Engineer: What is the target?

Analyst: It is HapK, a REDY-like protein from Alphaproteobacteria, possibly just one domain of it. The site is a largely nonpolar, alanine-rich patch of helices and adjoining loops. Every structure and binding effect here is a computed prediction, not a measurement.

Engineer: The target sequence is: MKFLLVVKLSLSKPFAHWAERFDQHSQARAAAGIEDVFRHPVIGEQAAVYAVRTTTPRAVHDMIYDPAVRGHIEESGFVIGSEQILVCDGEV

The starting binder, a nanobody numbered sequentially along its chain, is: EVQLQASGGGLVQAGGSLRLSCAASRSLSDFYALGWYRQAPGKQRELVASILYNGNTYYPDSVKGRFAISRDNAENTVYLQMNSLKPEDTAVYYCNTISFSGRQFWGQGTQVTVSS

Folding the sequences together gives this model.
Amino acid sequence: MKFLLVVKLSLSKPFAHWAERFDQHSQARAAAGIEDVFRHPVIGEQAAVYAVRTTTPRAVHDMIYDPAVRGHIEESGFVIGSEQILVCDGEV
Amino acid sequence: EVQLQASGGGLVQAGGSLRLSCAASRSLSDFYALGWYRQAPGKQRELVASILYNGNTYYPDSVKGRFAISRDNAENTVYLQMNSLKPEDTAVYYCNTISFSGRQFWGQGTQVTVSS
């Protein structure tokens, strides 16, 4: 069963800065079984929403908190700990 | 700079097995992820196996239980063991590495042909 994970997060840097780095890591996510769906800025706040599909929702959380990529995540402006994750049915 | 050399492809009967090798010019510990991809004519390249720096592996459903990725850090070599091969596994197989910054490095492909 595939899940859709929708993630909202706060940014310490502009959306364009984060989005470029998010896109640069697309293949690293794919290697962990995580497929990108969309990413958008949130109107009225410095924040992003993105969505991915995976059979393993825990992999998304584990990548966010993986010490091996922490420097990259922090450089993107992702405020670690700000994320809100919705786990949705990815089949519909 | 990373050079990747994939080998071990060939012609095999359905139900058979084949082992692919990918020799890297650098230590495998330099990479976040090591992977095998395949591309059949007219299709998009698809991931068939990956192993992350921490040992976690991923397989799509189409090959899960039939394919196994492994590595030998002393030989800087990544392997793909392919069992219970089917004609739909016929493709060019590529190895790749992904750095901790997300940069990709690709090897030359090796042809795998599974006859019925």

How do they meet?

Analyst: The binder's CDR1 lays Tyr32 against target Ala28, Met63 and Val69. In CDR2, Ser50 hydrogen-bonds to the backbone of target Ala31, Leu52 and Tyr58 cover the target's stretch from Ala31 to Gly33, and Tyr53 hydrogen-bonds to target Asp66. In CDR3, Ile98 rests on target Gln27 and Ala28, Phe100 on Ala68, and Gln104 on Gln27. This design is our baseline until a mutant beats it.

Engineer: What happens with the binder replacements Tyr32 to Asn, Ile98 to Met and Gly102 to Ala?

Analyst: Together they are predicted to impair binding severely. No reliable pose emerges, so the new contacts are unknown. Losing the Tyr32 ring from a nonpolar patch could be costly, but the three effects cannot be separated.

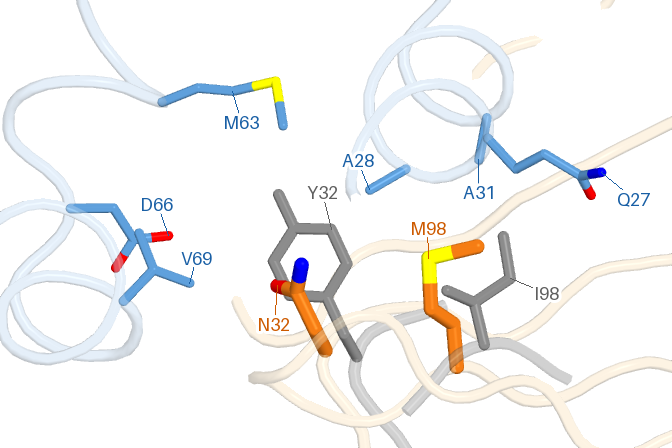
Tyr32 to Asn and Ile98 to Met, with old side chains gray, new ones orange, and target residues including Gln27, Ala28, Met63 and Val69 blue. These views use one predicted model apiece and draw its polar contacts as dashes; the text goes by what most predictions agree on, which may be fewer bonds.

Engineer: And Tyr53 to Leu?

Analyst: Predicted binding is about the same. Leucine gives up the hydrogen bond to target Asp66 and only grazes Ala68, while binder Leu52 slips off target Ala31. That hydrogen bond appears dispensable.

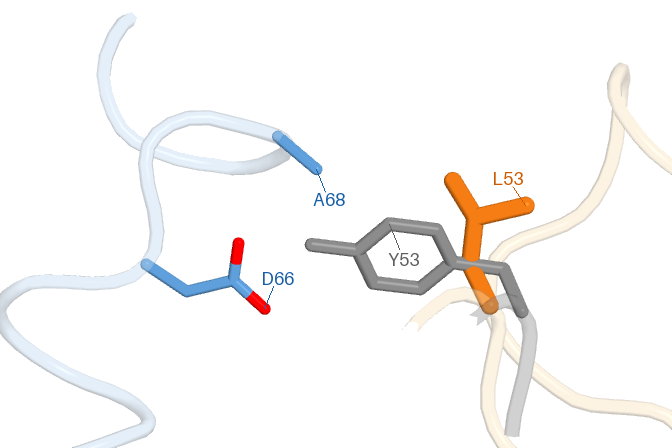
Tyr53 to Leu beside target Asp66 and Ala68.

Engineer: How about Ser50 to Gly, Tyr53 to Asn and Phe100 to Arg?

Analyst: This mutant is predicted to impair binding, and its placement is uncertain. It removes the hydroxyl that bonds to target Ala31 and both rings lying on target Ala68. Any of these losses might contribute.

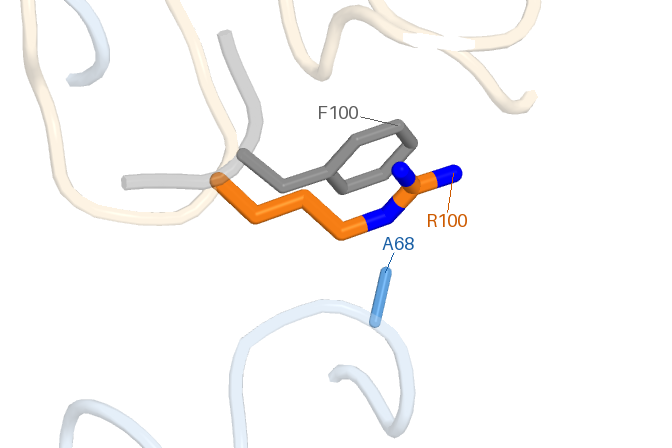
Phe100 to Arg near target Ala68.

Engineer: What does Phe100 to Trp do?

Analyst: It is predicted to impair binding sharply. Phenylalanine sits against target Ala68, whereas the tryptophan mutant finds no dependable pose. The larger double ring may simply not fit.

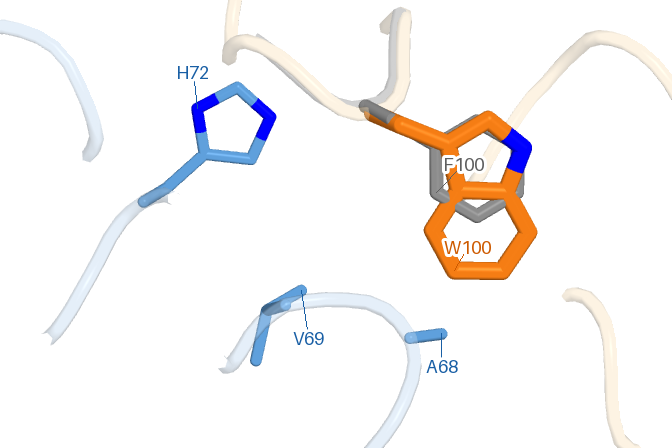
Phe100 to Trp with target Ala68, Val69 and His72.

Engineer: And Phe100 to Ile?

Analyst: Predicted binding holds steady. Isoleucine trades target Ala68 for Val69, its backbone hydrogen-bonds to target His25, and binder Tyr32 gains a hydrogen bond to target Asp66. A moderate hydrophobe seems sufficient here, aromatic or not.

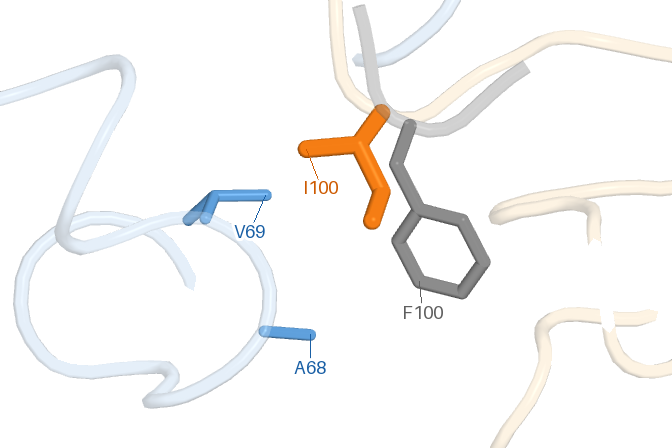
Phe100 to Ile with target Ala68 and Val69.

Engineer: What about Tyr53 to Arg?

Analyst: There is little change in predicted binding. Despite its positive charge, the arginine forms no salt bridge with target Asp66 and merely brushes Ala68. Being near an opposite charge does not guarantee pairing with it.

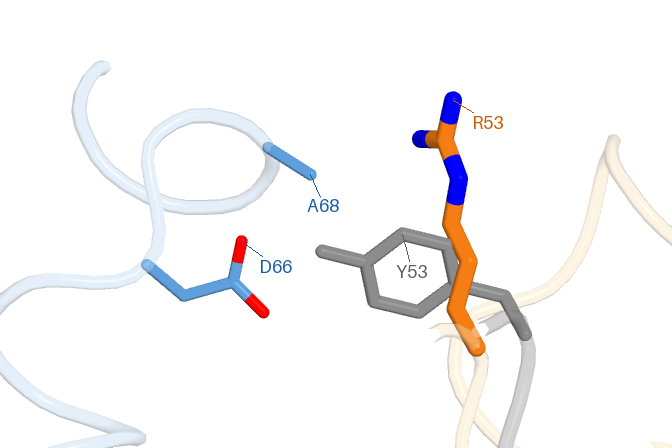
Tyr53 to Arg near target Asp66 and Ala68.

Engineer: How does Ala33 to Asn, in CDR1, fare?

Analyst: It is predicted to impair binding greatly. The binder's alanine only skims target Ala31, yet with asparagine the complex cannot be placed reliably. A light contact may mark a tight space, unsuited to a larger, polar group.

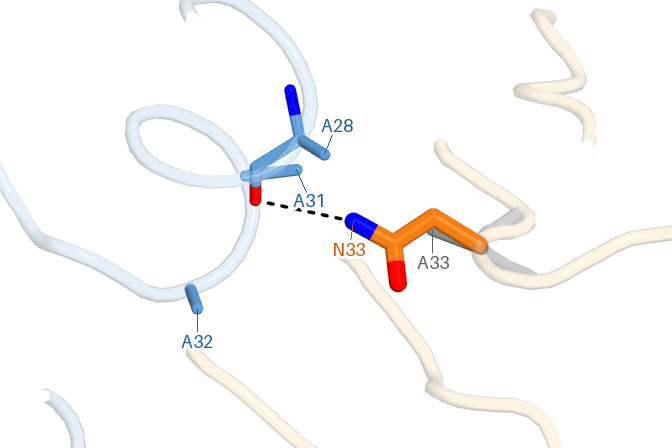
Ala33 to Asn facing target Ala28, Ala31 and Ala32.

Engineer: And Leu52 to Arg?

Analyst: That is predicted to impair binding heavily, leaving no trustworthy pose. Leucine covers target Ala31 and Ala32, whose methyl groups suit a hydrophobic partner and offer nothing to offset a charge, which probably explains the loss.

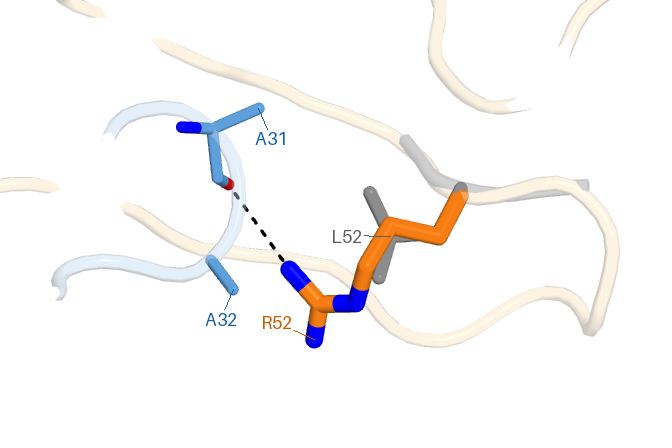
Leu52 to Arg against target Ala31 and Ala32.

Engineer: What of Tyr32 to Leu, Tyr58 to Arg and Ile98 to Thr?

Analyst: The combination is predicted to impair binding severely, and the pose is unresolved. All three original residues lie on small or nonpolar target residues. Shrinking one and making the others charged or polar could weaken that packing, though no single cause stands out.

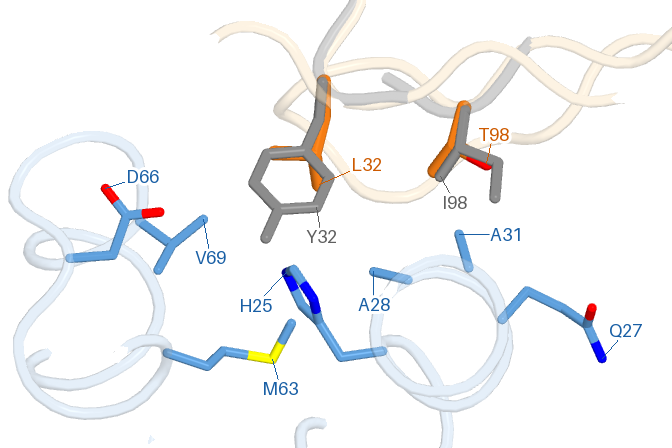
Tyr32 to Leu and Ile98 to Thr, laid onto the earlier design's pose, with target Gln27, Ala28, Met63 and Val69.

Engineer: Does Leu34 to Met matter?

Analyst: Predicted binding is essentially unchanged. Neither side chain at this CDR1 position makes lasting contact with the target, so the baseline stays.

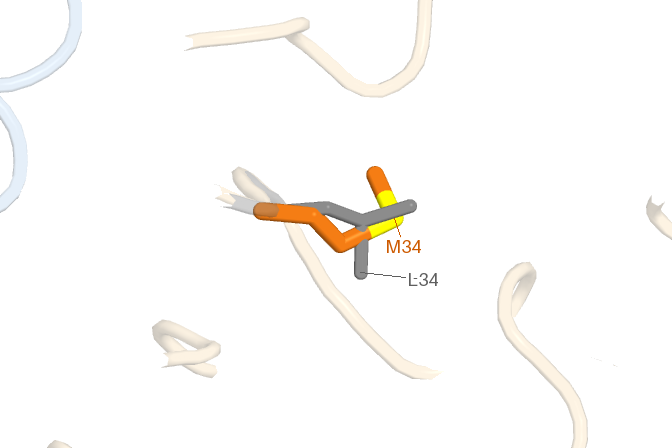
Leu34 to Met, with no target residue close enough to draw.

Engineer: What about Ile98 to Leu?

Analyst: It is predicted to impair binding drastically. Isoleucine nestles against target Gln27 and Ala28, but its isomer yields no convincing pose. Shape is the likely issue: isoleucine branches right next to the backbone, and leucine one carbon further out.

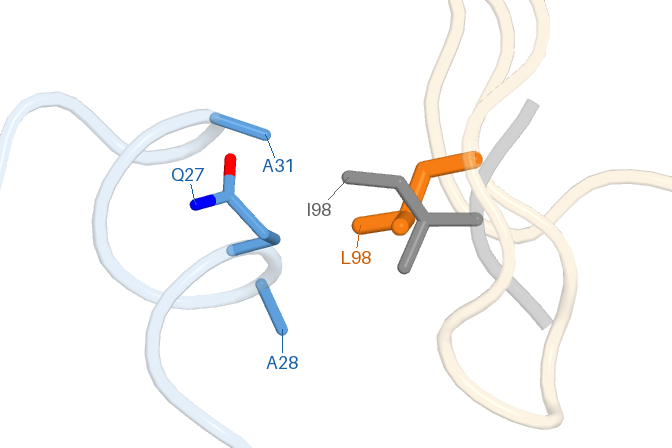
Ile98 to Leu with target Gln27, Ala28 and Ala31.

Engineer: And Ser101 to Asn?

Analyst: It leaves predicted binding much as it is. Serine lightly touches target His25 and His72, and asparagine just His25. Neither polar group seems to contribute much.

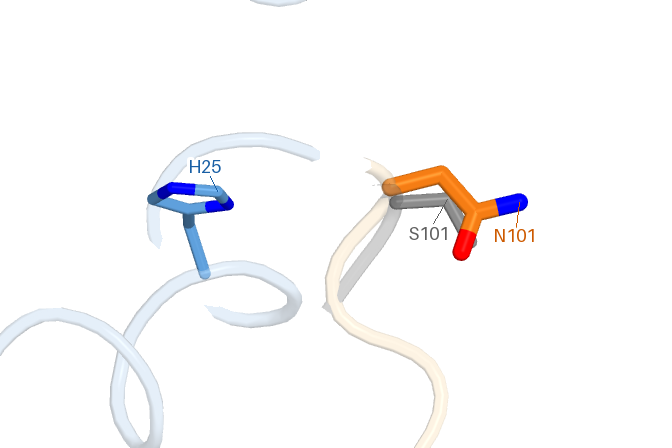
Ser101 to Asn near target His25.

Engineer: What does Gly102 to Leu do?

Analyst: It is predicted to improve binding, and this mutant becomes the baseline. Glycine hardly reaches target Gln24 and His25, whereas leucine settles against His25, Val69 and His72, apparently filling empty space. Elsewhere, binder Trp106 gains target Gln27, binder Tyr32 and Tyr58 shift partners, and binder Leu52 loses target Ala31.

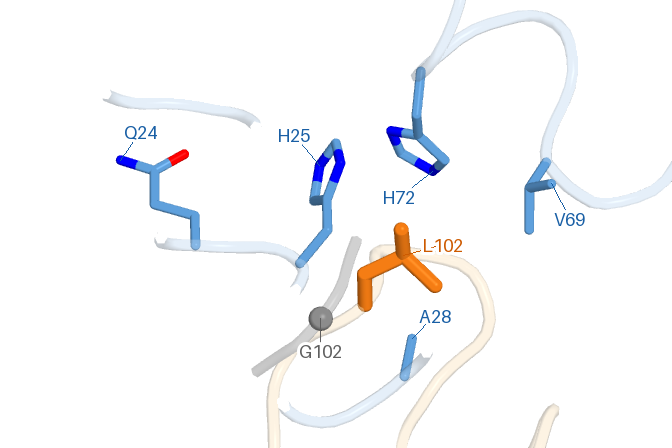
Gly102 to Leu among target Gln24, His25, Ala28, Val69 and His72.

Engineer: On that baseline, what about Tyr58 to Phe, Phe100 to Asn and Gln104 to Leu?

Analyst: They are predicted to impair binding strongly. Binder position 58 exchanges target Ala32, Thr56 and Ala59 for Gly33. Asn100 keeps a backbone hydrogen bond to target His72 but loses the packing on Ala68. Leu104 still meets target Gln27, while binder Trp106 lets go of it. Reduced packing is a plausible cause, but no one replacement can be blamed.

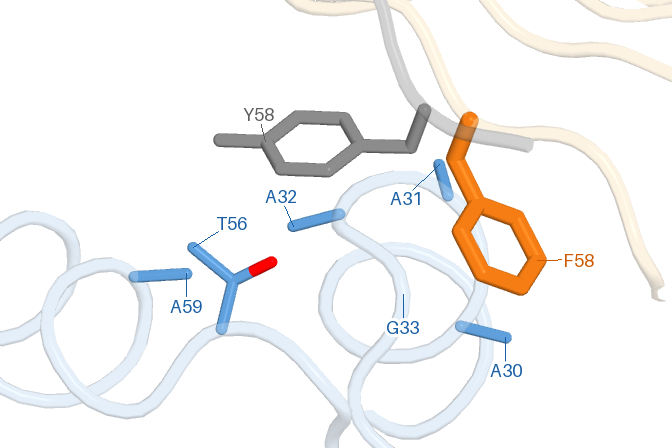
Tyr58 to Phe with target Ala32, Gly33, Thr56 and Ala59.

Engineer: And Leu102 to Ser?

Analyst: Serine is predicted to impair binding. It hydrogen-bonds to target His25 but gives up leucine's packing on His25, Val69 and His72. Nonpolar bulk seems worth more here than that polar bond.

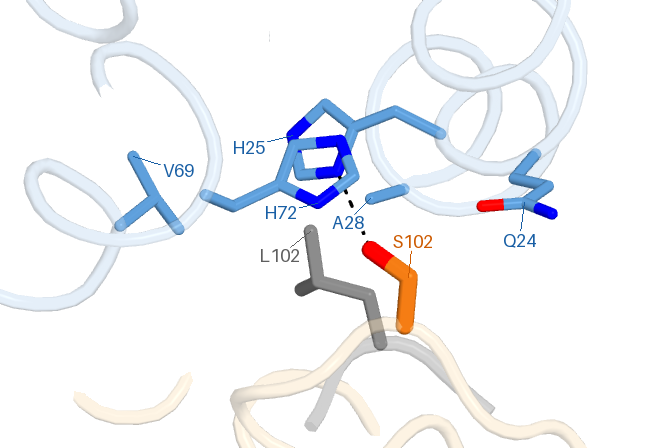
Leu102 to Ser among target His25, Val69 and His72.

Engineer: How does Gln104 to Pro fare?

Analyst: This replacement is predicted to improve binding and joins Leu102 in the baseline. Proline lies on target Gln27, as glutamine does. Binder Leu52 regains target Ala31 and binder Ser101 settles on target His72, though binder Tyr32 loses target Met63 and Ala68. These trades do not clearly explain the gain; proline may steady CDR3 by restricting its backbone.

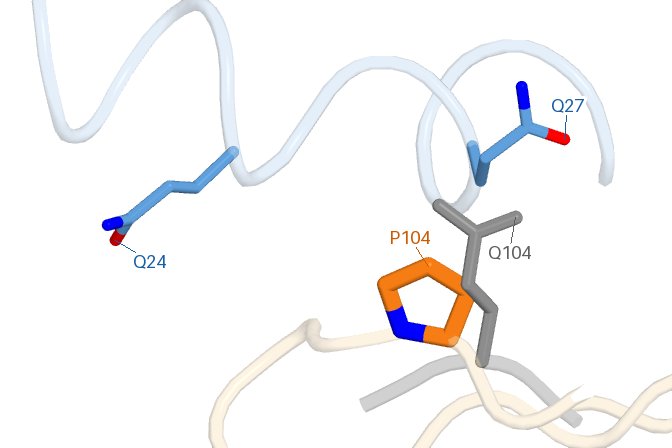
Gln104 to Pro beside target Gln24 and Gln27.

Engineer: What about Leu102 to Ile?

Analyst: It is predicted to impair binding sharply. In this baseline, leucine touches target His25, Ala28, Met63 and Val69. Isoleucine swaps Met63 for His72, and binder Ser101 loses its hold on that histidine. Such modest shifts hardly account for so large a drop, but branching next to the backbone may suit this loop position poorly.

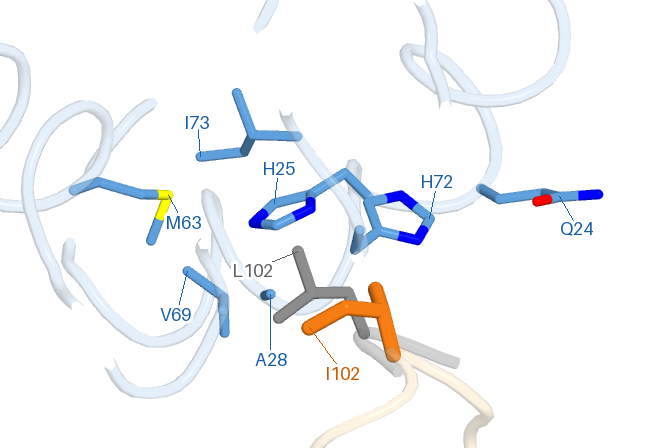
Leu102 to Ile among target His25, Ala28, Met63, Val69 and His72.

Engineer: And Asn54 to Arg, Ile98 to Val and Ser101 to Ala?

Analyst: Together they are predicted to improve binding, so all three enter the baseline. In CDR2, Arg54 forms a salt bridge with target Asp66, where asparagine has no stable contact. Val98 keeps isoleucine's early branch and its packing on target Gln27 and Ala28, and Ala101 stays on target His72. Binder Tyr32 also regains target Ala28, and framework Leu47 reaches target Ala30. The salt bridge is an appealing explanation, but its share is not isolated.

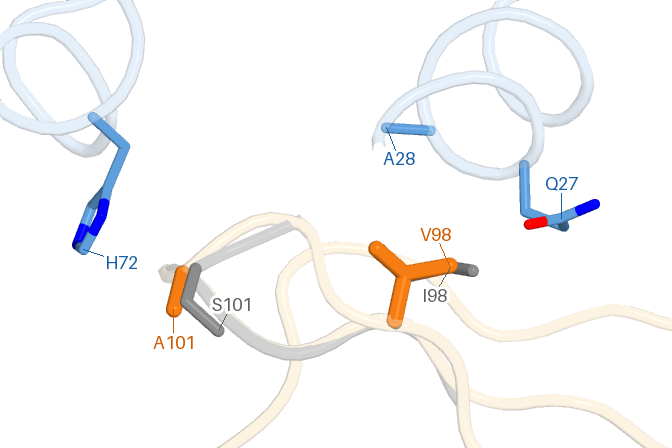
Ile98 to Val and Ser101 to Ala with target Gln27, Ala28 and His72.

Engineer: What happens with Arg54 to Ser, Asn96 to Asp and Val98 to Thr?

Analyst: This mutant is predicted to impair binding severely and has no credible pose. It removes the charge that pairs with target Asp66, adds an acid at the edge of target Gln27, and puts a hydroxyl where valine meets target Gln27 and Ala28. Each could hurt, and the baseline stands.

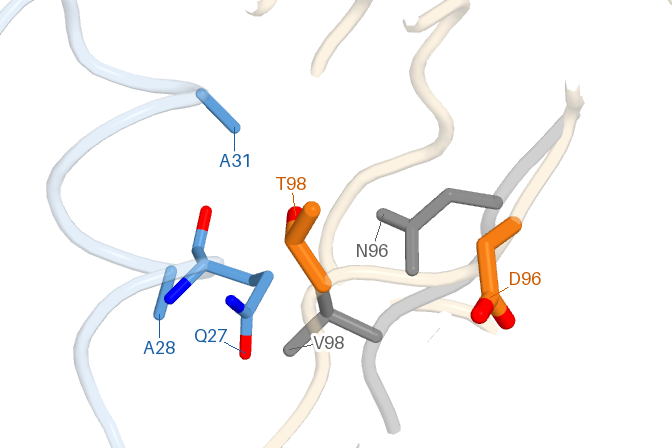
Val98 to Thr and Asn96 to Asp, laid onto the earlier design's pose, with target Gln27, Ala28 and Ala31.

Engineer: Which design comes out best overall?

Analyst: The one carrying Asn54 to Arg, Ile98 to Val, Ser101 to Ala, Gly102 to Leu and Gln104 to Pro. It is predicted to bind far better than the starting nanobody, with a confidently modelled interface.

Its sequence is: EVQLQASGGGLVQAGGSLRLSCAASRSLSDFYALGWYRQAPGKQRELVASILYRGNTYYPDSVKGRFAISRDNAENTVYLQMNSLKPEDTAVYYCNTVSFALRPFWGQGTQVTVSS

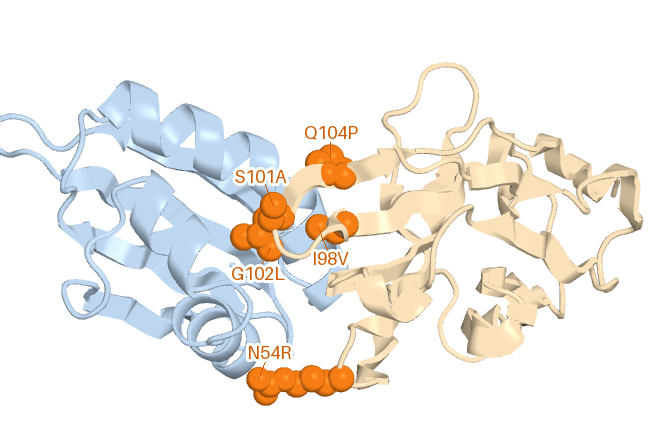
The whole final complex, with the target pale blue, the binder pale orange and the side chains that differ from the start as orange spheres.

Engineer: So what does this target want from a binder?

Analyst: The predictions favor closely fitted, mostly nonpolar side chains. In CDR3, that means leucine at 102, against target His25, Met63 and Val69, and valine or isoleucine at 98, over target Gln27 and Ala28. They favor proline at 104, which shares target Gln27 with framework Trp106, and a moderate hydrophobe, phenylalanine or isoleucine, at 100.

Over the target's alanines, they favor keeping the binder's small Ala33 and hydrophobic Leu52. Binder Tyr32, Ser50 and Tyr58 also line the interface, although they change only in combinations, so their individual worth is uncertain. Arginine at binder position 54 pairs with target Asp66, with the same caveat, while positions 34, 53 and 101 tolerate some variation.

The predictions argue against tryptophan at binder position 100, asparagine at 33, arginine at 52 and serine at 102. They also argue against treating leucine and isoleucine as interchangeable: position 98 prefers isoleucine of the two, and position 102 prefers leucine.